Researcher: A tyrosine stands out in this site, on a loop between helices that carry both hydrophobic and acidic side chains. The target is a chemotaxis phosphatase CheX-like domain-containing protein from Myxococcota, possibly just one domain of it.

Its sequence is: MRISDLPPQNVLLIAISRAADTVVGPDVRRIENAWRAERPEGCFVVRIGAEGDSFDIDLTIVTCRAVVARELEKSLGYVEDELIDDFALELANIWAGRVKYELAQMGIRCNISLPCLARNWPVAPPFHVSFEHEGTTVAVGVEWGGCFPPEETSLGDLEAATMILF

The starting design, an 80-residue minibinder, is: MTKEKIREALEAHKEYVEEYYGIDEPIDAGEIVLAVREVLEELDDEEEYPELVKMLDNLDKNEILMPFRMIEKAILLLIE

Computed backbone of the complex, before any changes:
Amino acid sequence: MRISDLPPQNVLLIAISRAADTVVGPDVRRIENAWRAERPEGCFVVRIGAEGDSFDIDLTIVTCRAVVARELEKSLGYVEDELIDDFALELANIWAGRVKYELAQMGIRCNISLPCLARNWPVAPPFHVSFEHEGTTVAVGVEWGGCFPPEETSLGDLEAATMILF
Amino acid sequence: MTKEKIREALEAHKEYVEEYYGIDEPIDAGEIVLAVREVLEELDDEEEYPELVKMLDNLDKNEILMPFRMIEKAILLLIE
């Protein structure tokens, strides 16, 4: 079976779920929808894109200021409001970089754009996955355009990947 | 002045990072920590910047990889 025969959302959610093992941690747990219709207090949205030859991908990462501050304190040992926003952008770079890596393992090449903080609370995209680790939650949504997956994609082990979708 | 010398050390390291890496590429903080500690020691000013000293000790102990821009911003905030 070729990767190009799979539904686009399956490929992307597999890549995101594999990325979560590294970005959040090997103990990360997939949870039911953490994407709320109304903005939870102290939560914000980071957006980052990826572009390939025939497609584009948009990632939307939803997390809370307290989570970012905790991760920043673990990393730097010093927390300040001005640093929290910068670290949220760095977390988006880390997420996108790892998703790029996981897509490359499936034979899909892309380049990551610059992240940005979104002003508005987004409507949840139809394809998203939520994770929990050590009492923190992260939701990652995905949209795409163009021809994805690309037609001549090399394939990794799809049997391992199908377990993540459920 | 201690602040000015710390800023000079950061700017020199920034030029090195931009030349050989990306300013957003995670780096080992060790050389930055050393450079800033040397300024504080040379000018005998460690007691004037206790939070900076604590952060430098933490970076040194934990071998943290972080983009230069974030390390620089944290240091500049602590010497305000």
């Amino acid at each position: 079976m070729r990767i190009s025969d799979l539904p686009p959302q399956n490929v992307l959610l597999i890549a995101i779920s594999r990325a979560a093992d590294t970005v959040v941690g090997p103990d990360v747990r997939r949870i039911e929808n953490a994407w709320r219709a109304e903005r939870p207090e102290g939560c914000f949205v980071v957006r980052i894109g990826a572009e390939g030859d025939s497609f584009d991908i948009d990632l939307t990462i939803v997390t809370c200021r307290a989570v970012v501050a905790r991760e920043l304190e673990k990393s730097l040992g010093y927390v300040e409001d001005e640093l929290i926003d910068d670290f949220a952008l760095e977390l988006a770079n880390i997420w996108a970089g790892r998703v790029k890596y996981e897509l490359a393992q499936m034979g899909i090449r892309c380049n990551i754009s610059l992240p940005c903080l979104a002003r508005n609370w987004p409507v949840a995209p139809p394809f998203h996955v939520s994770f929990e680790h050590e009492g923190t939650t992260v939701a990652v949504g995905v949209e795409w355009g163009g021809c994805f997956p690309p037609e001549e994609t090399s394939l990794g082990d799809l049997e391992a990947a199908t377990m993540i979708l459920f | 002045m201690t602040k000015e010398k710390i800023r000079e050390a950061l700017e020199a390291h920034k030029e090195y990072v931009e030349e050989y890496y990306g300013i957003d590429e995670p780096i080992d903080a060790g050389e930055i920590v050393l450079a800033v500690r040397e300024v504080l020691e040379e000018l005998d000013d460690e007691e004037e910047y206790p939070e900076l000293v604590k952060m430098l000790d933490n970076l040194d102990k934990n071998e943290i990889l972080m983009p230069f821009r974030m390390i620089e911003k944290a240091i500049l905030l602590l010497i305000e």

Modeller: Every structure and outcome here is computed by prediction, and none is measured. Each trial is compared with the reference, the best design so far.

Researcher: The first trial makes M55R and L77I in the binder. M55 rests on the target's L76 and Y78, and L77 on its E80 and L83. Which way would predicted binding move?

Modeller: Downward, most likely. No reliable pose emerges, so the new contacts are unknown. A charge beside the target's L76 may be costly, but either change could be responsible.

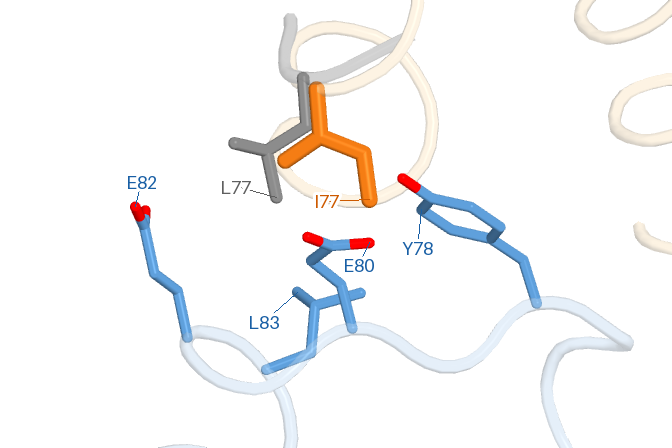
L77I laid onto the earlier pose, with the old side chain gray, the new one orange, and target residues Y78, E80, E82 and L83 blue. Here and below, any dashes link polar atoms that lie close in one sampled model; the text follows the consensus of the predictions, so the two can differ.

Researcher: The binder's P67 touches the target's E90, and its L78 lies against the target's Y78. Do P67A and L78E favour or disfavour the complex?

Modeller: They are predicted to disfavour it. The binder's placement is too uncertain for contacts to explain why.

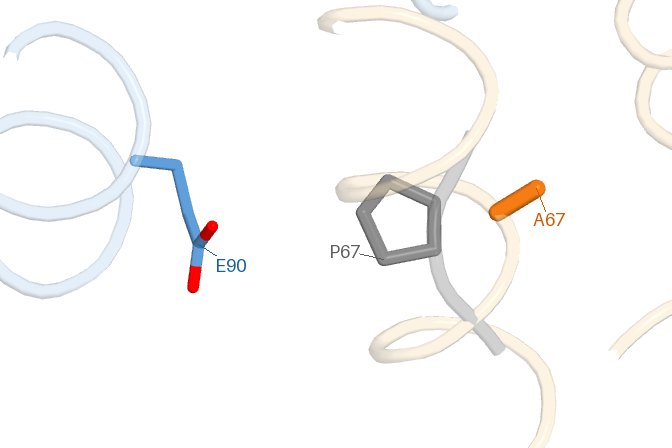
P67A with the target's E90.

Researcher: The binder's N58 hydrogen-bonds to the backbone of target L76 and touches G77, while A74 meets target Y78. Can N58S with A74I be regarded as beneficial?

Modeller: No, the pair is predicted to be detrimental, again without a trustworthy pose. Serine may fall short of that backbone, or isoleucine may crowd the tyrosine.

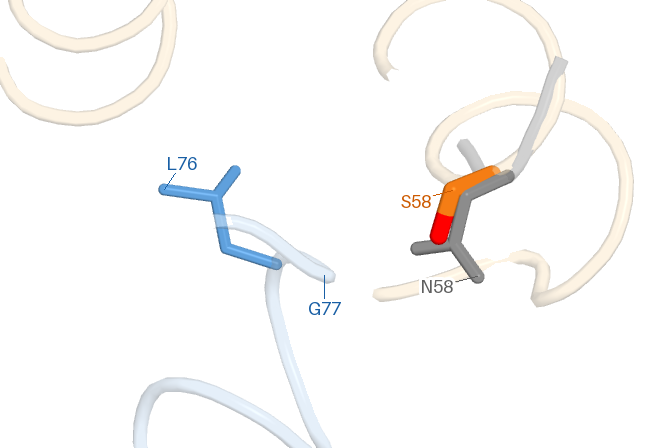
N58S laid onto the earlier pose, with the target's L76 and G77.

Researcher: Suppose the binder acquires L59F and L77F. L59 contacts target L76, and L77 contacts target E80 and L83. Where would binding go?

Modeller: The prediction points downward. The complex has no dependable arrangement, so crowding by the rings is only a guess.

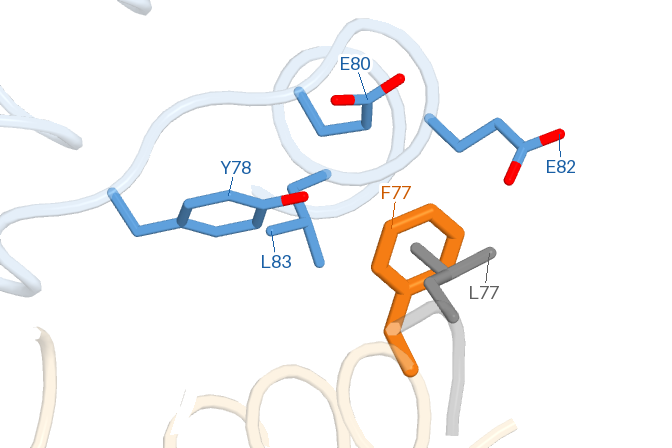
L77F with the target's Y78, E80, E82 and L83.

Researcher: Next are P26R, R69N and M70F. The binder's P26 grazes target E90, R69 grazes D86, and M70 sits on D86 and F87. Is the complex favoured or disfavoured?

Modeller: Favoured, in the prediction, so this becomes the reference. R26 forms a salt bridge with target E90 and touches N93, while N69 makes no lasting contact. F70 reaches the target's L72, L76 and L83 as well as D86 and F87, though binder N58 loses its bond to L76. Fuller hydrophobic packing and charge pairing are both plausible causes.

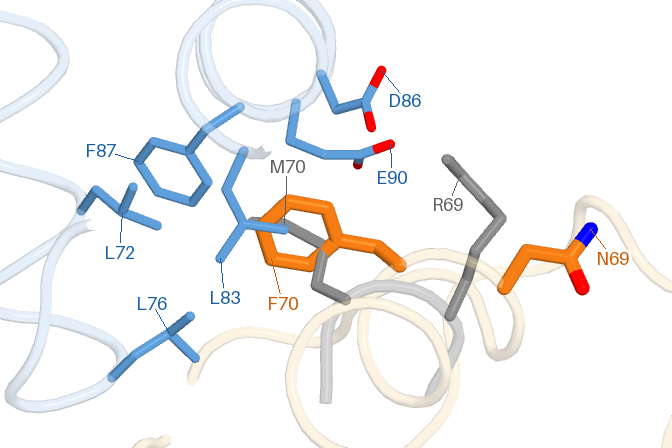
M70F and R69N with the target's L72, L76, L83, D86, F87 and E90.

Researcher: In this reference, binder L59 lies on target L76, and N62 hydrogen-bonds to the backbone of S75. Are L59F and N62D beneficial?

Modeller: No, they are modelled as detrimental. F59 still meets L76, but D62 loses steady contact, and binder I64 leaves target I94. Aspartate cannot donate a side-chain hydrogen bond as asparagine does, which may matter, though the phenylalanine could also be at fault.

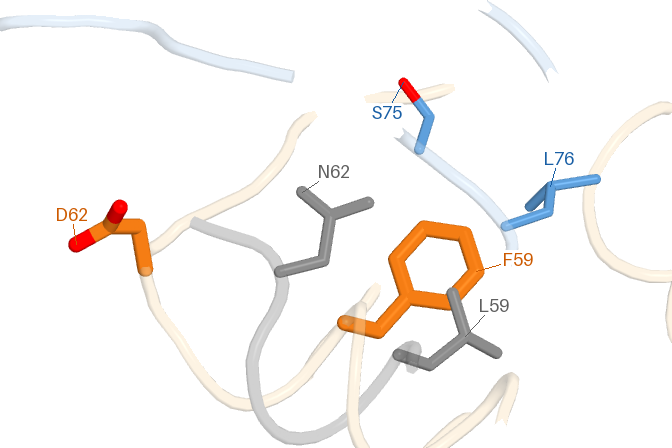
L59F and N62D with the target's S75 and L76.

Researcher: The binder's D24 touches target L114, and P67 touches E90. With D24Y and P67S, which way would binding move?

Modeller: Upward, by the prediction, and both carry forward. Y24 rests on L114, and its backbone hydrogen-bonds to target N93. S67 bonds to E90 through both backbone and side chain, although the binder loses hydrogen bonds to target E82 and Y78. Serine offers an amide hydrogen and a hydroxyl that proline lacks, and tyrosine probably suits a leucine neighbour better than aspartate does. Either may account for the gain.

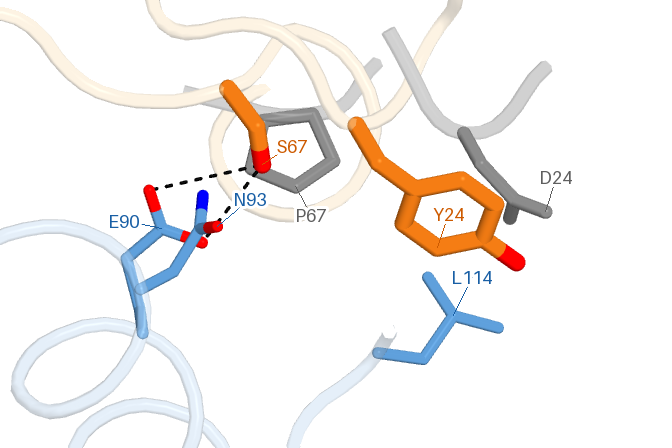
P67S and D24Y with the target's E90, N93 and L114.

Researcher: Now binder L77 contacts target E82 and L83, and the binder's own E80 sits near that E82. Do L77V and E80Q favour or disfavour the complex?

Modeller: They are predicted to favour it, giving a new reference. V77 fits against the target's E80, E82 and L83, and Q80 hydrogen-bonds to E82. Trading repulsion for a hydrogen bond is a likely reason, and the smaller valine may help too.

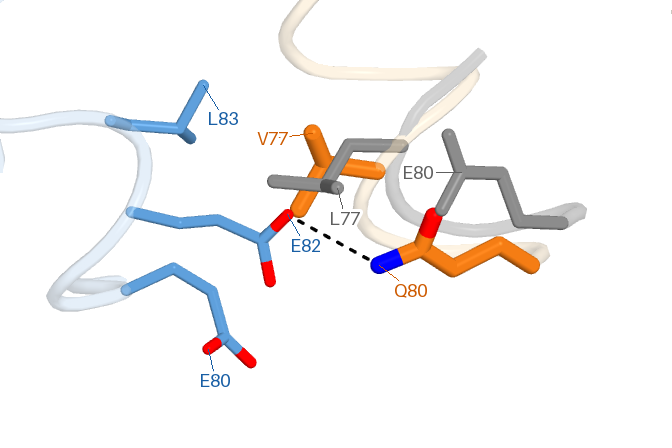
L77V and E80Q with the target's E80, E82 and L83.

Researcher: Binder M66 lies against target S75 and E90, and S67 has its hydrogen bonds to E90. Can M66L with S67M be regarded as beneficial?

Modeller: No, the predicted loss is large. L66 keeps E90 but leaves S75, and M67 keeps the backbone bond but has no hydroxyl to offer. Binder Y24 also loses its bond to N93, and F70 its contact with L72. New hydrogen bonds from binder R26 and N62 apparently cannot compensate. The hydroxyl may be important, but it is not tested alone.

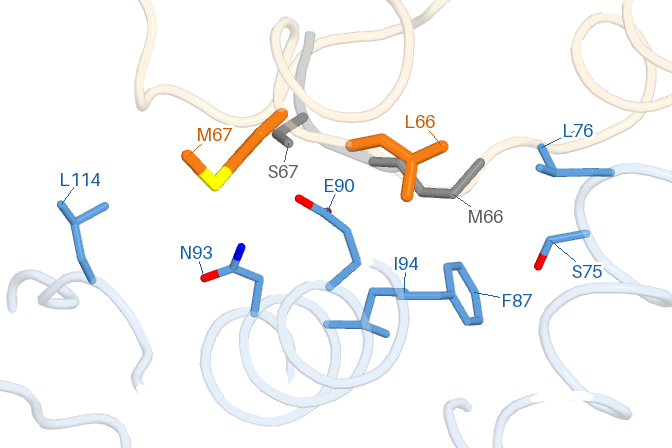
M66L and S67M with the target's S75, L76, F87, E90, N93, I94 and L114.

Researcher: Binder E51 only brushes the target's Y78, and binder L78 rests on it. If the reference acquires E51K and L78E, where would binding go?

Modeller: Upward is the prediction, and both are kept. K51 lies along the tyrosine, makes a backbone hydrogen bond with it, and forms a salt bridge with target E80. Binder E78 also touches and hydrogen-bonds to the tyrosine, while binder K54 gains contact with it and F70 leaves target L76. The lysine may offset E78's closeness to the like-charged target E80. L78E fared worse alongside P67A in the starting design, so its effect may depend on context.

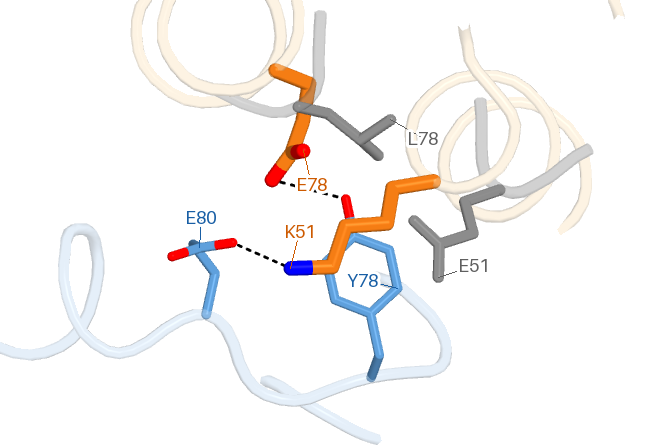
L78E and E51K with the target's Y78 and E80.

Researcher: Binder L34 has no steady contact, and L65 just skims target I94. Do L34Q and L65E favour or disfavour the complex?

Modeller: Neither; predicted formation is about the same, and the reference stays. Q34 remains out of contact and E65 still skims I94, so both seem peripheral.

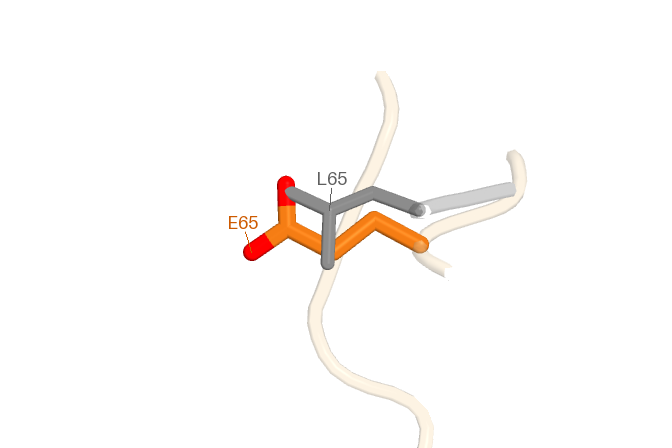
L65E, with no target residue close enough to draw.

Researcher: Neither I23 nor V33 in the binder holds a contact with the target. Are I23L and V33A beneficial?

Modeller: No, they are predicted to be inconsequential and are not kept. Neither new residue engages the target, and the shifts elsewhere, around target S75 and I94, seem to balance.

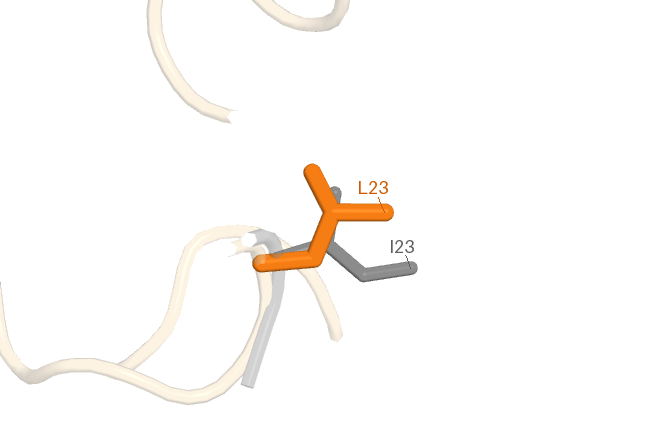
I23L, with no target residue within drawing range.

Researcher: Consider K54W, M55F and M66K. Binder K54 hydrogen-bonds to the backbone of target G77 and touches G77 and Y78. M55 covers target L76 and Y78, and M66 meets S75. Which way would binding move?

Modeller: Steeply downward, the prediction says. W54 touches Y78 and bonds to the L76 backbone instead, F55 keeps only L76, and K66 hydrogen-bonds to S75. Binder K51 stops lying along Y78, N58 leaves G77, and I64 leaves I94. The bulky rings may disturb the fit around the target's loop, though the lysine could share the blame.

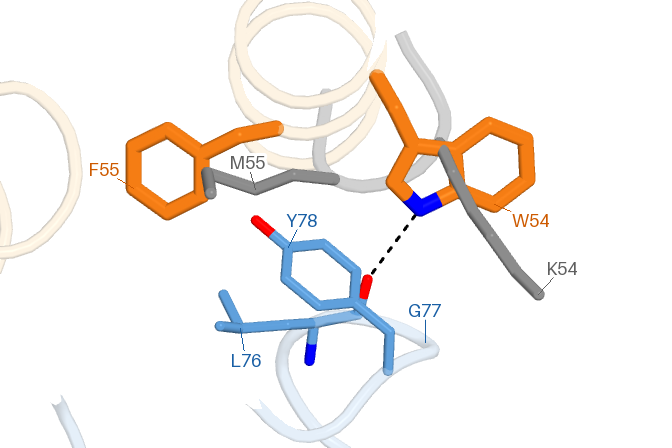
K54W and M55F with the target's L76, G77 and Y78.

Researcher: Binder L59 touches target L76, I64 touches I94, and L65 skims I94. Is the complex favoured or disfavoured by L59A, I64V and L65P?

Modeller: Disfavoured, as modelled. None of the new residues holds a contact, and binder K54 lets go of target G77, although N58 gains bonds to the backbone of target K74 and S75. Shorter side chains probably cannot reach these hydrophobic partners, and proline may also reshape the loop.

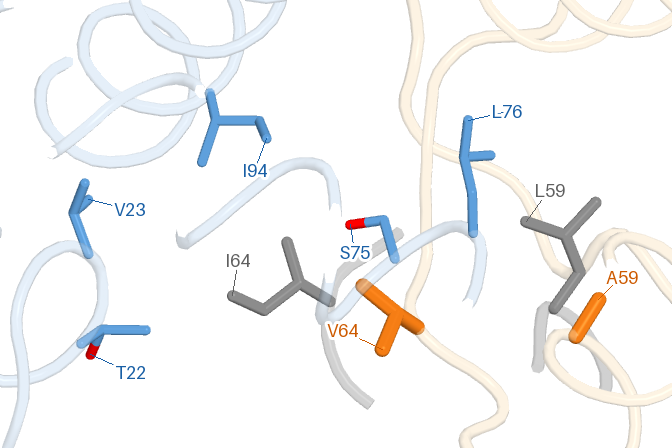
I64V and L59A with the target's T22, V23, S75, L76 and I94.

Researcher: Binder D28 has no steady contact, while M55 spans target L76 and Y78. Can D28F with M55Q be regarded as beneficial?

Modeller: No, the predicted effect is detrimental. F28 finds no partner. Q55 keeps both contacts and adds a hydrogen bond to Y78, but binder K54 loses that tyrosine and V77 loses target E82. A polar amide may suit this hydrophobic spot less well than methionine.

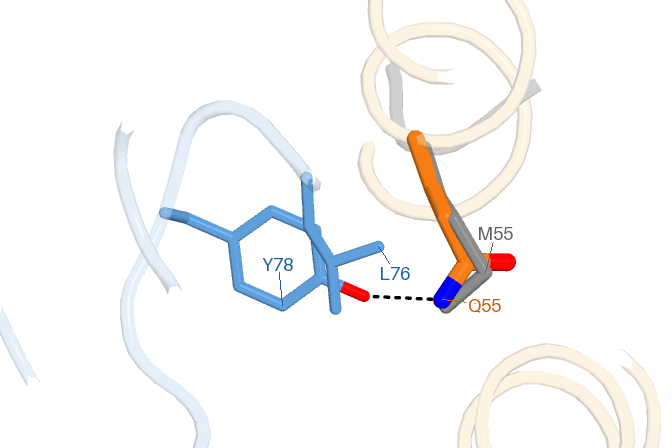
M55Q with the target's L76 and Y78.

Researcher: Suppose M55Q comes with L59I instead. Both original binder residues lie on target L76, and M55 also on Y78. Where would binding go?

Modeller: Downward, most likely, going by the prediction. Q55 again touches both and bonds to Y78, and I59 still meets L76, so contacts alone do not explain it. Glutamine is common to both losses, which casts suspicion on it without isolating it.

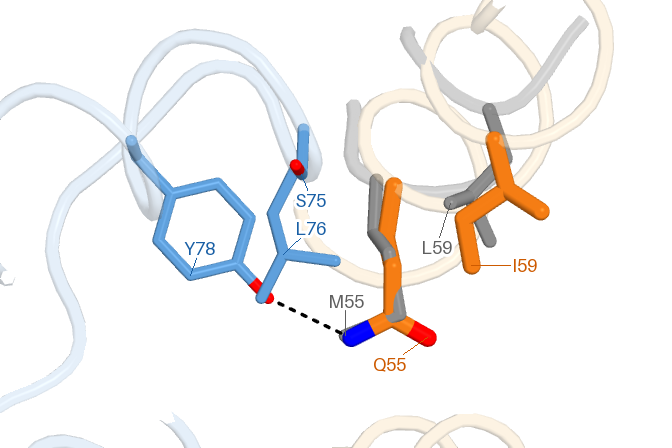
M55Q and L59I with the target's S75, L76 and Y78.

Researcher: In the reference, binder R26 now rests on target I94, and M55 on L76 and Y78. Do R26M and M55E favour or disfavour the complex?

Modeller: They are predicted to disfavour it strongly, and no credible pose remains. Putting a negative charge against L76, on an already acidic site, could be costly, and so could losing the arginine.

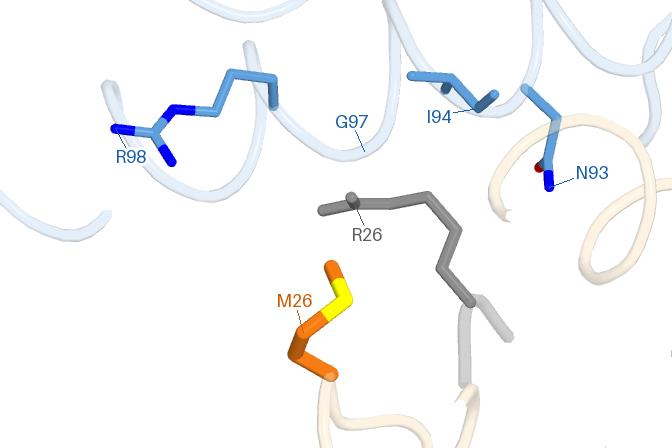
R26M laid onto the earlier pose, with the target's N93, I94, G97 and R98.

Researcher: Which design is best overall, and what does this target want?

Modeller: The best carries D24Y, P26R, E51K, P67S, R69N, M70F, L77V, L78E and E80Q. It is predicted to bind far better than the start, with a confidently modelled interface.

Its sequence is: MTKEKIREALEAHKEYVEEYYGIYERIDAGEIVLAVREVLEELDDEEEYPKLVKMLDNLDKNEILMSFNFIEKAILVEIQ

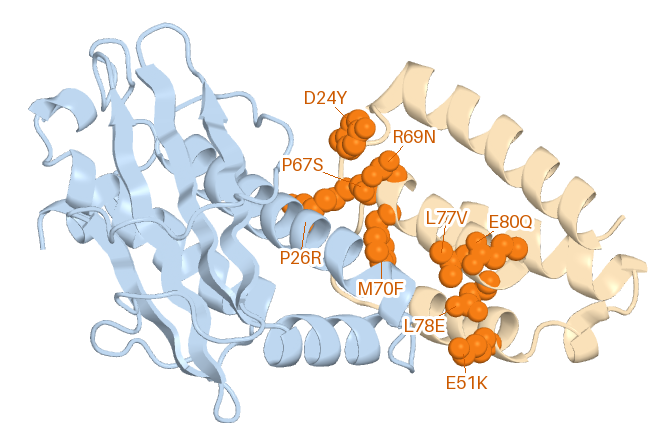
The whole final complex, with the target pale blue, the binder pale orange, and side chains that differ from the start as orange spheres.

Modeller: The predictions favour a close fit around the target's L76, G77 and Y78. The binder supplies hydrophobic M55 and L59, with K51, K54, N58 and E78 adding hydrogen bonds and N62 bonding to the neighbouring S75. On the target's helices, they favour an aromatic binder residue at 70 against L72, L83 and F87, and a compact valine at 77. In the binder's loops, Y24 covers target L114, while R26 and I64 cover I94.

The target's acids appear to want positive charges or hydrogen-bond donors: binder K51 for E80, Q80 for E82, K73 for D86 and S67 for E90. The predictions argue against replacing binder M55 with charged, polar or aromatic residues, shortening L59 and I64, or giving up the donors at 62 and 67. Since every change comes with others, these preferences remain inferences from combinations.